# Redesigning an antibody Fv against a carboxypeptidase regulatory-like domain-containing protein

An aspartate in a target loop gives this site its most distinctive feature, an acidic side chain shared between arginines of the starting antibody. The target is a carboxypeptidase regulatory-like domain-containing protein, and the binder is an Fv. All structures and binding outcomes described here are computed, not measured.

Target: MVIVHPYITDTFVSYKGDTIITRLSLAVLLEDDYTGEEPVGYVEVMYREGNQKAIKNLSGYYTFTDMAAGNNTVSVRSKMYYSLELSVNPFLLDPKDPVLEILLKPLPSYPFPANATLVRGLLSNPDMNLTGNVNIKAIEPGIETISDNMGEFVLYFRDVKNKKITIELKKNGASKTVETNLDEGKTISLGKIAFP

Starting Fv: VH: QVQLKQSGAELVRPGASVKLSCKASGYNFNRQSINWLKKRPGQGLEWIARISLKRDSVYYNENFKDKATLTAEKSSSNVYMQLSSLTSEDSAVYFCARFRLTDQNGALAVFPVWGTGTTVTVSS VL: DIVMTQSQKFMSTSGGDRVSITCKTSQNVLTQLAWFQQKPGQSPKLLIYSASYRHTGVSDRFTGSGSGTEFIFTISYAQSEDLADYFCHQYIATRLTFGAGTKLELK

A model of the two together, with the target as the first chain:
């Protein structure tokens, strides 16, 4: 694949023996929140209205061409990260910089390295609607995540010197705190936590 | 997570230049997109410019192209904005702020992290 | 630029009442609109993003609604700590723009 410069509108891609004229509409750059690098595993980036999967170039951009003006839905799905959707009008982006930078948050299922510093927990309530999408924050280092649909969460820490942390759980006015030690290079499991 | 600390207040003469700093802390500084914004009393915030540390690129609001210059010093985790040819219209509070796209609750959450603000007063 | 208009520059409350603040946009911003709170001498605080989603830790007294070109921010039961400047912001375009704000004051 020829590397396409993401900042030039009306750019064409030319292969030896062919000339293909395409217009870059949007370039999506995905970042893994744990590593700061490209996502692990397969990530599906879709332009819904055009039923088009992004073309990932050698520079790591997920590109779309010939998107329409107006409302366009871009979705990002994977087994390793929380899914997201966004609405974009490419014609309102700067044609010299049609880039969206998206940070992907690891799911509890993410393959952390064995020496990762982690805190895991499972929120419990007879009403499962109360345990999903709960905001979880390690207050002292300011590190946060949310619980998944099953009430599970993972907090991941890099370059954090705190030895004792306070974990705040919040949703819809309900709040709860849990204190724990942070064990560098190891996983601390809080087990089941009743919430609210 | 990124925390943003800004330099202290500035009192400057018309026609001078001033350089404002925004120190980011957190493990992902080089992956940040830092924006600068201007706030005057009775007016809305104005977006000045964005620096993408991952892409080593700066994008300016055209209205500020000849006024502001953004630079970064990765070794110290600092982003700088220089304002030139100051007039009374440049008297304002200037904020740096992180633009961040996250998961389903915050994939397009804008500016969840703001600097402390720097007041610039241009004397008459 | 997408012009963000908050027609109400000031609003008064005697406490406990419902307050609604409007934001109109000169172009369709879909749902890519946020609401911020700013108290004197403080940095802005994100309250609502994507028109209707509350940011982490924001009280459920704050709600947002609307799409396209007209948006409403509501405080269901105004309290003294809610006295602040409230402004809308669109992020659908690269050139980010903000409303001039609506100041909530004590009656």
């Amino acid at each position: 694949m020829v590397i396409v410069h993401p900042y030039i509108t009306d750019t064409f891609v030319s292969y030896k023996g062919d000339t293909i004229i395409t217009r870059l509409s949007l370039a999506v750059l995905l970042e893994d929140d744990y590593t700061g690098e490209e996502p692990v595993g397969y990530v599906e980036v879709m332009y819904r209205e055009g039923n088009q999967k992004a073309i990932k170039n050698l520079s790591g951009y997920y590109t779309f061409t010939d998107m329409a003006a107006g409302n366009n839905t871009v979705s990002v799905r994977s087994k390793m990260y929380y899914s997201l959707e966004l609405s974009v009008n490419p014609f309102l982006l700067d044609p010299k910089d049609p880039v969206l930078e998206i940070l992907l948050k690891p799911l509890p299922s993410y393959p952390f390295p064995a020496n990762a510093t982690l805190v895991r927990g499972l929120l419990s309530n007879p009403d499962m609607n109360l345990t999903g999408n709960v905001n979880i924050k390690a207050i002292e280092p300011g590190i946060e995540t949310i619980s998944d649909n099953m009430g599970e969460f993972v907090l991941y820490f890099r370059d954090v010197k705190n030895k004792k942390i306070t974990i705040e759980l919040k949703k819809n006015g309900a709040s709860k705190t849990v204190e724990t030690n942070l064990d560098e290079g190891k996983t601390i499991s809080l087990g089941k936590i009743a919430f609210p | 997570q990124v925390q943003l600390k800004q330099s202290g207040a500035e009192l400057v003469r018309p026609g001078a230049s001033v350089k404002l700093s925004c120190k980011a802390s957190g493990y992902n500084f080089n992956r940040q997109s830092i924006n600068w914004l201007k706030k005057r009393p009775g007016q809305g915030l104005e977006w000045i410019a964005r620096i993408s540390l991952k892409r080593d690129s700066v994008y300016y609001n055209e209205n500020f192209k000849d006024k502001a210059t953004l630079t970064a010093e990765k070794s110290s985790s600092n982003v700088y904005m220089q304002l030139s040819s100051l007039t009374s219209e440049d008297s304002a509070v200037y904020f740096c702020a992180r633009f961040r796209l996250t998961d389903q609750n915050g994939a397009l959450a804008v500016f969840p992290v703001w600097g402390t603000g720097t007041t610039v007063t241009v004397s008459s | 630029d997408i012009v963000m208009t908050q027609s109400q520059k000031f609003m008064s409350t005697s406490g406990g009442d419902r307050v609604s603040i409007t934001c109109k946009t000169s172009q369709n911003v879909l749902t890519q609109l946020a609401w911020f709170q700013q108290k004197p001498g403080q940095s802005p605080k994100l309250l609502i993003y994507s028109a209707s989603y509350r940011h982490t830790g924001v009280s459920d007294r704050f709600t947002g609604s609307g799409s396209g070109t007209e948006f409403i921010f509501t405080i269901s039961y105004a309290q003294s700590e809610d006295l602040a400047d409230y402004f809308c912001h669109q992020y659908i375009a690269t050139r980010l723009t903000f409303g001039a704000g609506t100041k909530l004051e004590l009656k």

Numbering is sequential along each chain and follows no antibody scheme. Binder residues are labelled VH or VL, and unlabelled residues belong to the target. Each mutant is built on the incumbent, the best design so far, and compared with it.

## VH Tyr27 to Asp and VH Arg55 to Ser

Should VH Tyr27 to Asp and VH Arg55 to Ser be adopted, the target is predicted to be held more weakly. In CDR-H2, VH Arg55 forms salt bridges with Asp97 and Glu101 and lies against Tyr7, Leu29, Tyr61 and Val99, whereas the short serine makes no lasting contact. In CDR-H1, the aspartate loses the tyrosine's hydrogen bond to the Asp33 backbone and brings a negative charge near Asp159. The binding pose shifts, and either change could be responsible.

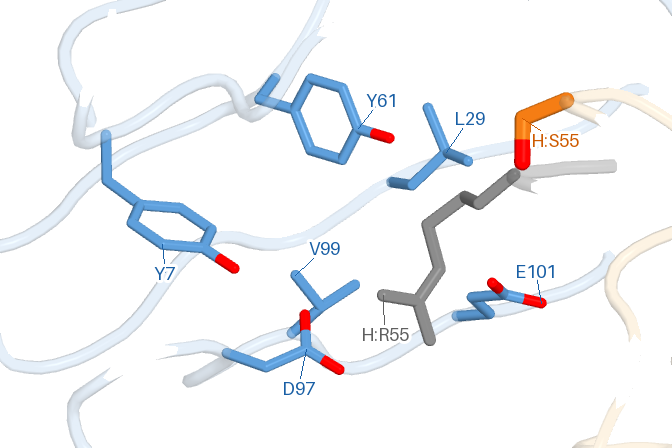
VH Arg55 to Ser beside target Tyr7, Tyr61, Asp97 and Glu101, with the old side chain gray, the new one orange and target residues blue. These views use one predicted model apiece and draw its polar contacts as dashes; the text counts only contacts that most of the models share.

## VH Arg31 to Lys and VH Arg100 to Lys

With VH Arg31 and VH Arg100 both changed to Lys, the Fv is expected to bind less readily. VH Lys31, in CDR-H1, trades contact with Glu31 for a salt bridge to Glu37, while VH Lys100, in CDR-H3, loses the arginine's contact with Leu103. The hydrogen bond from VH Tyr27 also disappears. Since charge is conserved, side-chain shape probably matters here.

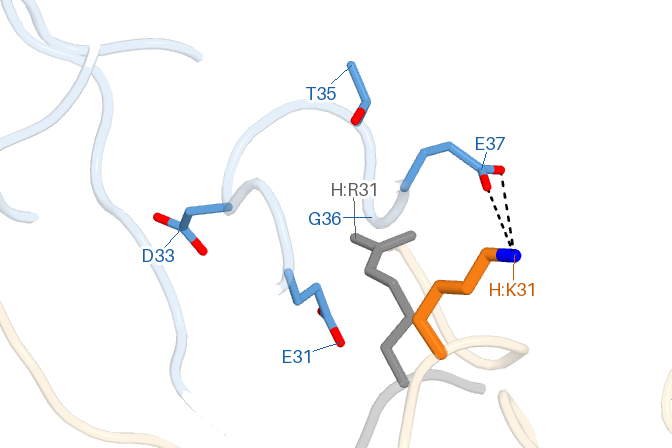
VH Arg31 to Lys beside target Glu31, Gly36 and Glu37.

## VH Tyr27 to His and VL Ile92 to Leu

For VH Tyr27 to His with VL Ile92 to Leu, predicted binding is far lower. The tyrosine ordinarily meets Asp33 and Arg158, and the isoleucine, in CDR-L3, rests against Asn89 and Leu92. The mutant cannot be placed reliably on the target, so its contacts offer no explanation.

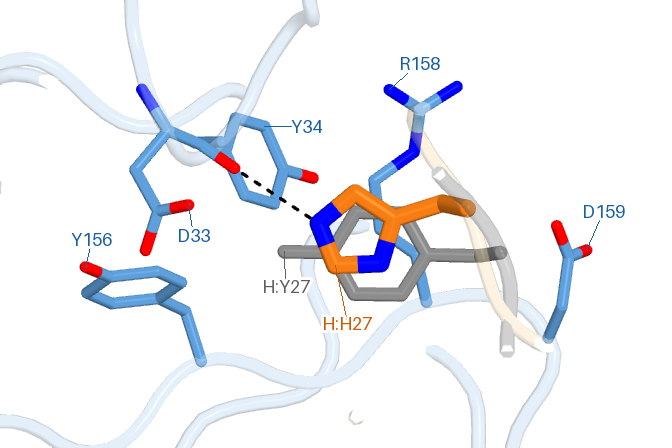
VH Tyr27 to His beside target Asp33, Arg158 and Asp159.

## VH Tyr59 to Ile and VL Leu30 to Arg

Changing VH Tyr59 to Ile and VL Leu30 to Arg leaves the modelled complex about as stable as before. The isoleucine, in CDR-H2, touches Asp94 and Asp97 but lacks the tyrosine's hydrogen bond to Asp94. The arginine, in CDR-L1, stays against Asn71 and Ser87 and adds a hydrogen bond to the latter, although VL Gln32 loses its own. Gains and losses appear to cancel, and the starting design remains the incumbent.

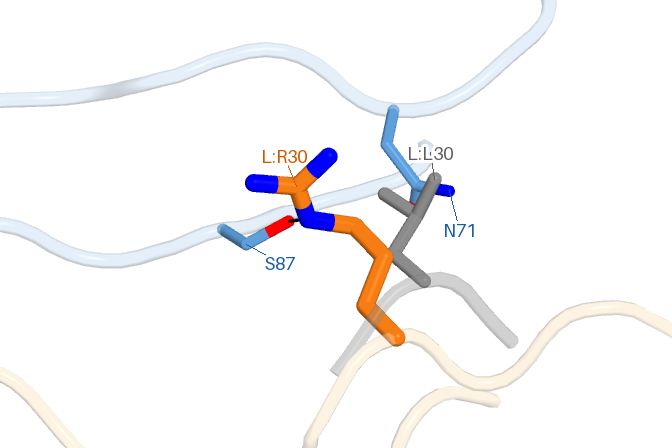
VL Leu30 to Arg beside target Asn71 and Ser87.

## VH Arg55 to Thr and VH Gln104 to Glu

Should VH Arg55 to Thr and VH Gln104 to Glu be adopted, the predicted hold on the target is far weaker. No trustworthy arrangement of the complex emerges. Threonine, like serine, lacks the length and charge to pair with Asp97, which is a plausible cause. VH Gln104, in CDR-H3, only grazes Ile146, but an added charge there could also contribute.

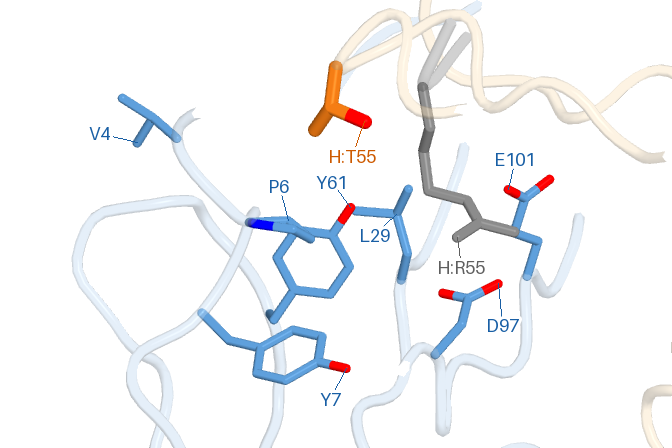
VH Arg55 to Thr beside target Tyr7, Tyr61, Asp97 and Glu101.

## VH Arg55 to Lys, VH Arg100 to Leu and VH Phe111 to Leu

Carrying VH Arg55 to Lys, VH Arg100 to Leu and VH Phe111 to Leu, the Fv is expected to bind far more readily and becomes the incumbent. Lysine preserves the Asp97 salt bridge, lies against Tyr7 and Tyr61, and hydrogen-bonds to Tyr7. VH Leu100 covers Glu101 as well as Leu103, offering a nonpolar partner to a partly hydrophobic strand, while VH Leu111, also in CDR-H3, merely brushes Leu103.

The Fv also settles differently, with VH Asn28 bonding to Glu31 and VH Arg31 to the Leu30 backbone. The gain cannot be assigned to any single change.

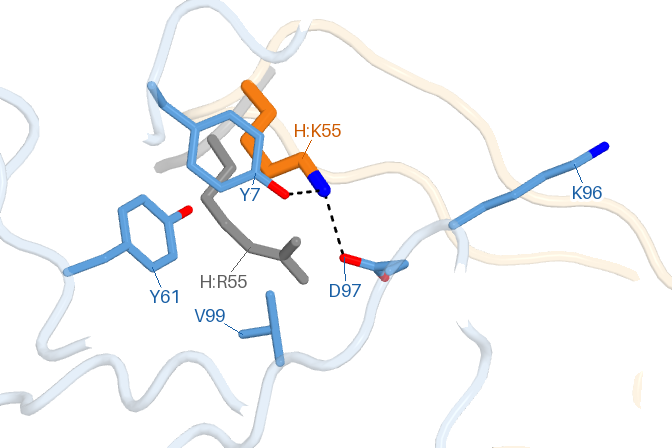
VH Arg55 to Lys beside target Tyr7, Tyr61 and Asp97, with the old binder laid onto the new pose.

## VH Gln32 to Leu and VH Asn105 to Gly

For VH Gln32 to Leu with VH Asn105 to Gly, computed binding is higher, and both changes are carried forward. The CDR-H1 glutamine has no persistent partner, whereas leucine lies against Glu31 and Glu101, presumably along their aliphatic portions. The glycine, in CDR-H3, gives up a hydrogen bond to Asn135 and only skims Ile146. Added packing, greater loop freedom or both may outweigh that loss.

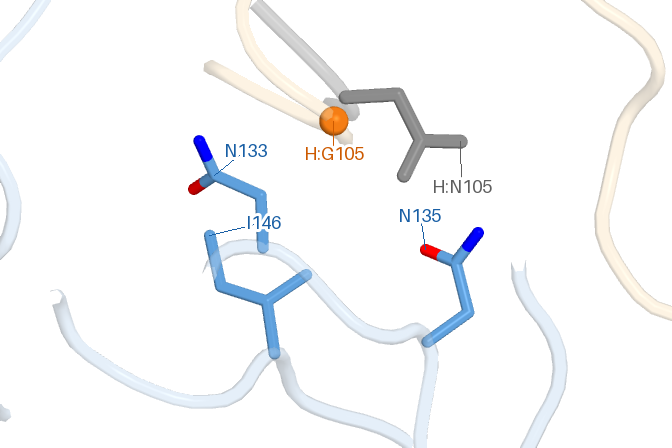
VH Asn105 to Gly beside target Asn133, Asn135 and Ile146.

## VH Lys54 to Gly and VH Phe99 to Tyr

Changing VH Lys54 to Gly and VH Phe99 to Tyr destabilizes the modelled complex. The CDR-H2 lysine stretches across Leu29, Ser59 and Tyr61 and hydrogen-bonds to the Ser59 backbone, and glycine retains none of this. Either ring at VH position 99, in CDR-H3, scarcely reaches Glu101, so the missing lysine is the likelier cause.

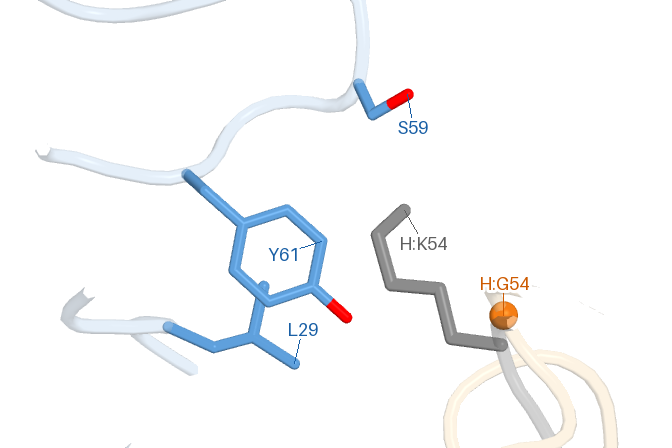
VH Lys54 to Gly beside target Leu29, Ser59 and Tyr61.

## VH Lys54 to Tyr and VH Leu101 to Pro

Should VH Lys54 to Tyr and VH Leu101 to Pro be adopted, the target is predicted to be held far more weakly. In the incumbent, VH Leu101 in CDR-H3 pairs its backbone with those of target Glu101 and Leu103. Proline has no amide hydrogen and may disrupt this pairing, while tyrosine may fit poorly where the flexible lysine lies. Both ideas are tentative because the mutant's placement is uncertain.

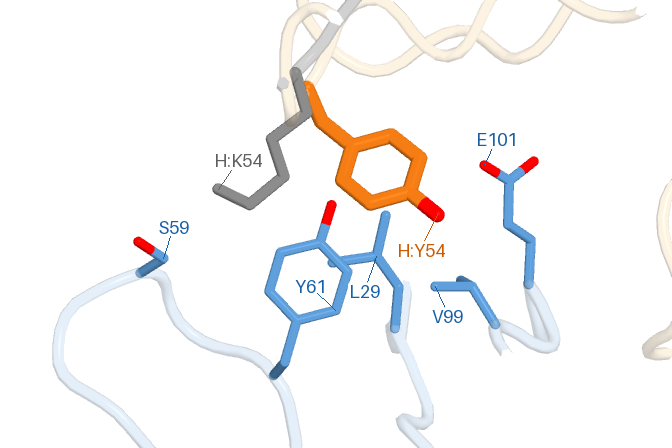
VH Lys54 to Tyr beside target Leu29, Ser59 and Tyr61, with the mutant laid onto the earlier design's pose.

## VH Asp103 to Asn and VL Leu30 to Asn

With VH Asp103 to Asn and VL Leu30 to Asn, the Fv is expected to bind more readily and replaces the incumbent. VH Asn103, in CDR-H3, keeps the contacts with Leu84 and Lys105 and adds a hydrogen bond to the Ser83 backbone, plausibly because an amide can donate where a carboxylate cannot. The VL contact moves from Asn71 to Ser87. Elsewhere, the VH Gly105 backbone bonds to Asn135, while VL Thr94 loses its backbone bond to Leu92. The contributions of the changes cannot be separated.

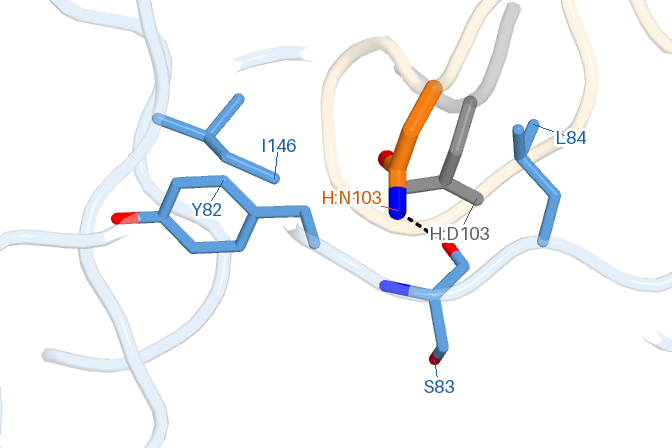
VH Asp103 to Asn beside target Tyr82, Ser83 and Leu84.

## VH Arg50 to Glu and VH Tyr59 to Asn

For VH Arg50 to Glu with VH Tyr59 to Asn, predicted binding is lower. The charge reversal in CDR-H2 replaces a salt bridge to Asp97 with likely repulsion from Asp97 and Glu101. The asparagine hydrogen-bonds to Asp97 but forfeits the tyrosine's packing against Lys96 and Asp97.

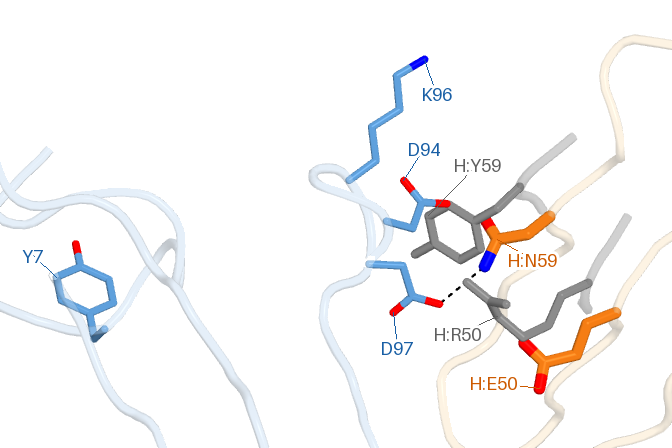
VH Tyr59 to Asn and VH Arg50 to Glu beside target Asp94, Lys96 and Asp97.

## VH Asn28 to Leu, VH Thr102 to Ile and VH Leu108 to Phe

Changing VH Asn28 to Leu, VH Thr102 to Ile and VH Leu108 to Phe greatly destabilizes the modelled complex. All the new side chains touch the target, with phenylalanine meeting Leu86 as leucine does. However, CDR-H1 loses hydrogen bonds to Gly36 and Glu37, and CDR-H3 loses those to Leu103, Lys105 and Asn135. Nonpolar contact appears to be a poor substitute for these directional interactions.

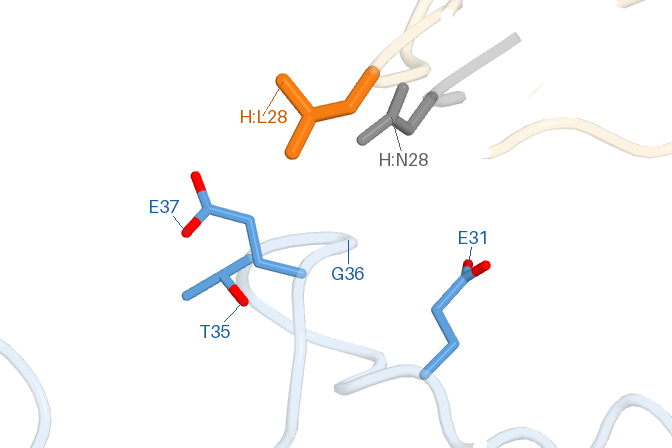
VH Asn28 to Leu beside target Glu31, Gly36 and Glu37.

## VH Arg31 to His and VH Arg50 to Tyr

Should VH Arg31 to His and VH Arg50 to Tyr be adopted, a weaker hold is predicted. The arginines form salt bridges with Glu31 and Asp97 respectively, whereas histidine hydrogen-bonds to the Gly36 backbone and tyrosine to Glu101. Although VH Arg98 takes over the pairing with Glu31, removing positive charge from this acidic region probably costs more than is recovered.

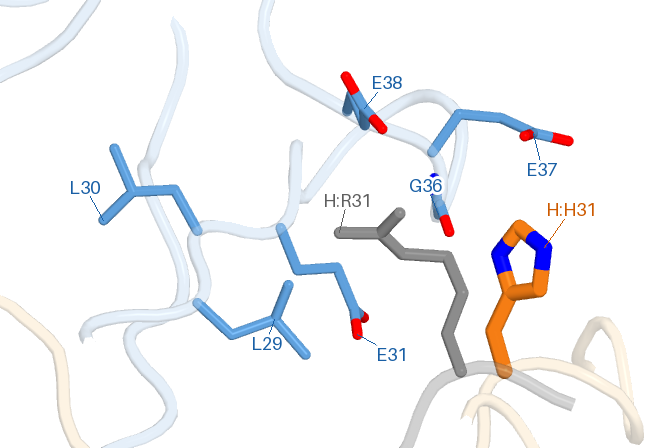
VH Arg31 to His beside target Leu30, Glu31, Gly36 and Glu37.

## VH Asn103 to Ile, VH Leu111 to Asp and VL Asn30 to Gly

Bearing VH Asn103 to Ile, VH Leu111 to Asp and VL Asn30 to Gly, the Fv is expected to bind about as before, and the incumbent stands. Isoleucine loses the Ser83 bond but lies against Leu84 and Lys105 and keeps the backbone bond to Lys105. The aspartate hardly meets Leu103, and the glycine leaves Ser87 for a glancing contact with Asn71. These side chains seem less critical, although opposing effects could cancel.

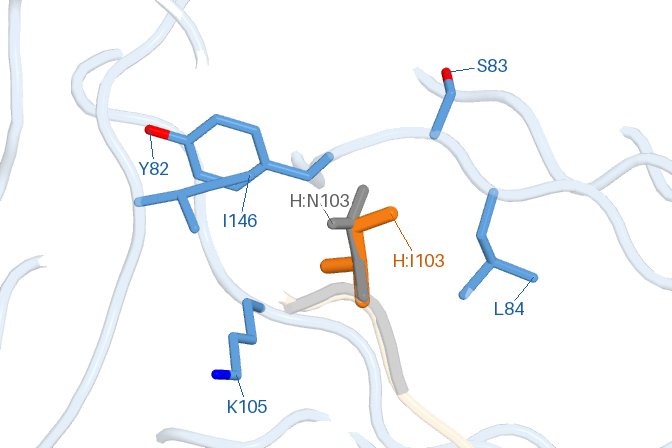
VH Asn103 to Ile beside target Ser83, Leu84 and Lys105.

## The resulting design

The best design combines VH Gln32 to Leu, VH Arg55 to Lys, VH Arg100 to Leu, VH Asp103 to Asn, VH Asn105 to Gly, VH Phe111 to Leu and VL Leu30 to Asn. It is predicted to bind far better than the starting Fv, and its interface is modelled with confidence.

Final Fv: VH: QVQLKQSGAELVRPGASVKLSCKASGYNFNRLSINWLKKRPGQGLEWIARISLKKDSVYYNENFKDKATLTAEKSSSNVYMQLSSLTSEDSAVYFCARFLLTNQGGALAVLPVWGTGTTVTVSS VL: DIVMTQSQKFMSTSGGDRVSITCKTSQNVNTQLAWFQQKPGQSPKLLIYSASYRHTGVSDRFTGSGSGTEFIFTISYAQSEDLADYFCHQYIATRLTFGAGTKLELK

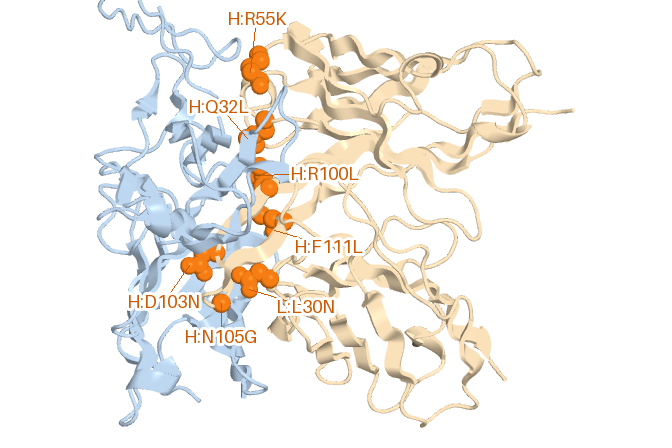
The whole final complex, with the target pale blue, the binder pale orange and side chains that differ from the start as orange spheres.

## What the target wants from a binder

The predictions favor positive charge facing the target's acidic residues, with VH Arg31 at Glu31 and both VH Arg50 and VH Lys55 at Asp97. Beside them, the long VH Lys54 spans Leu29 and Tyr61. The favored designs also place leucines at VH positions 32 and 100 against the Glu101 strand, to which VH Leu101 binds through its backbone.

Around this core, the models prefer small hydrogen-bonding side chains at VH positions 28 and 102, and accommodate glycine at VH 105 and asparagine or isoleucine at VH 103. VL supports the interface at Ser87 and the Leu92 to Asp94 loop, while VL 30 and VH 111 appear comparatively tolerant.

The predictions disfavor short residues at VH 54 or 55, loss of the arginines at VH 31 and 50, proline in the paired CDR-H3 backbone, and hydrophobic replacements at VH 28 and 102. Because every mutant combines changes, each of these preferences remains an inference.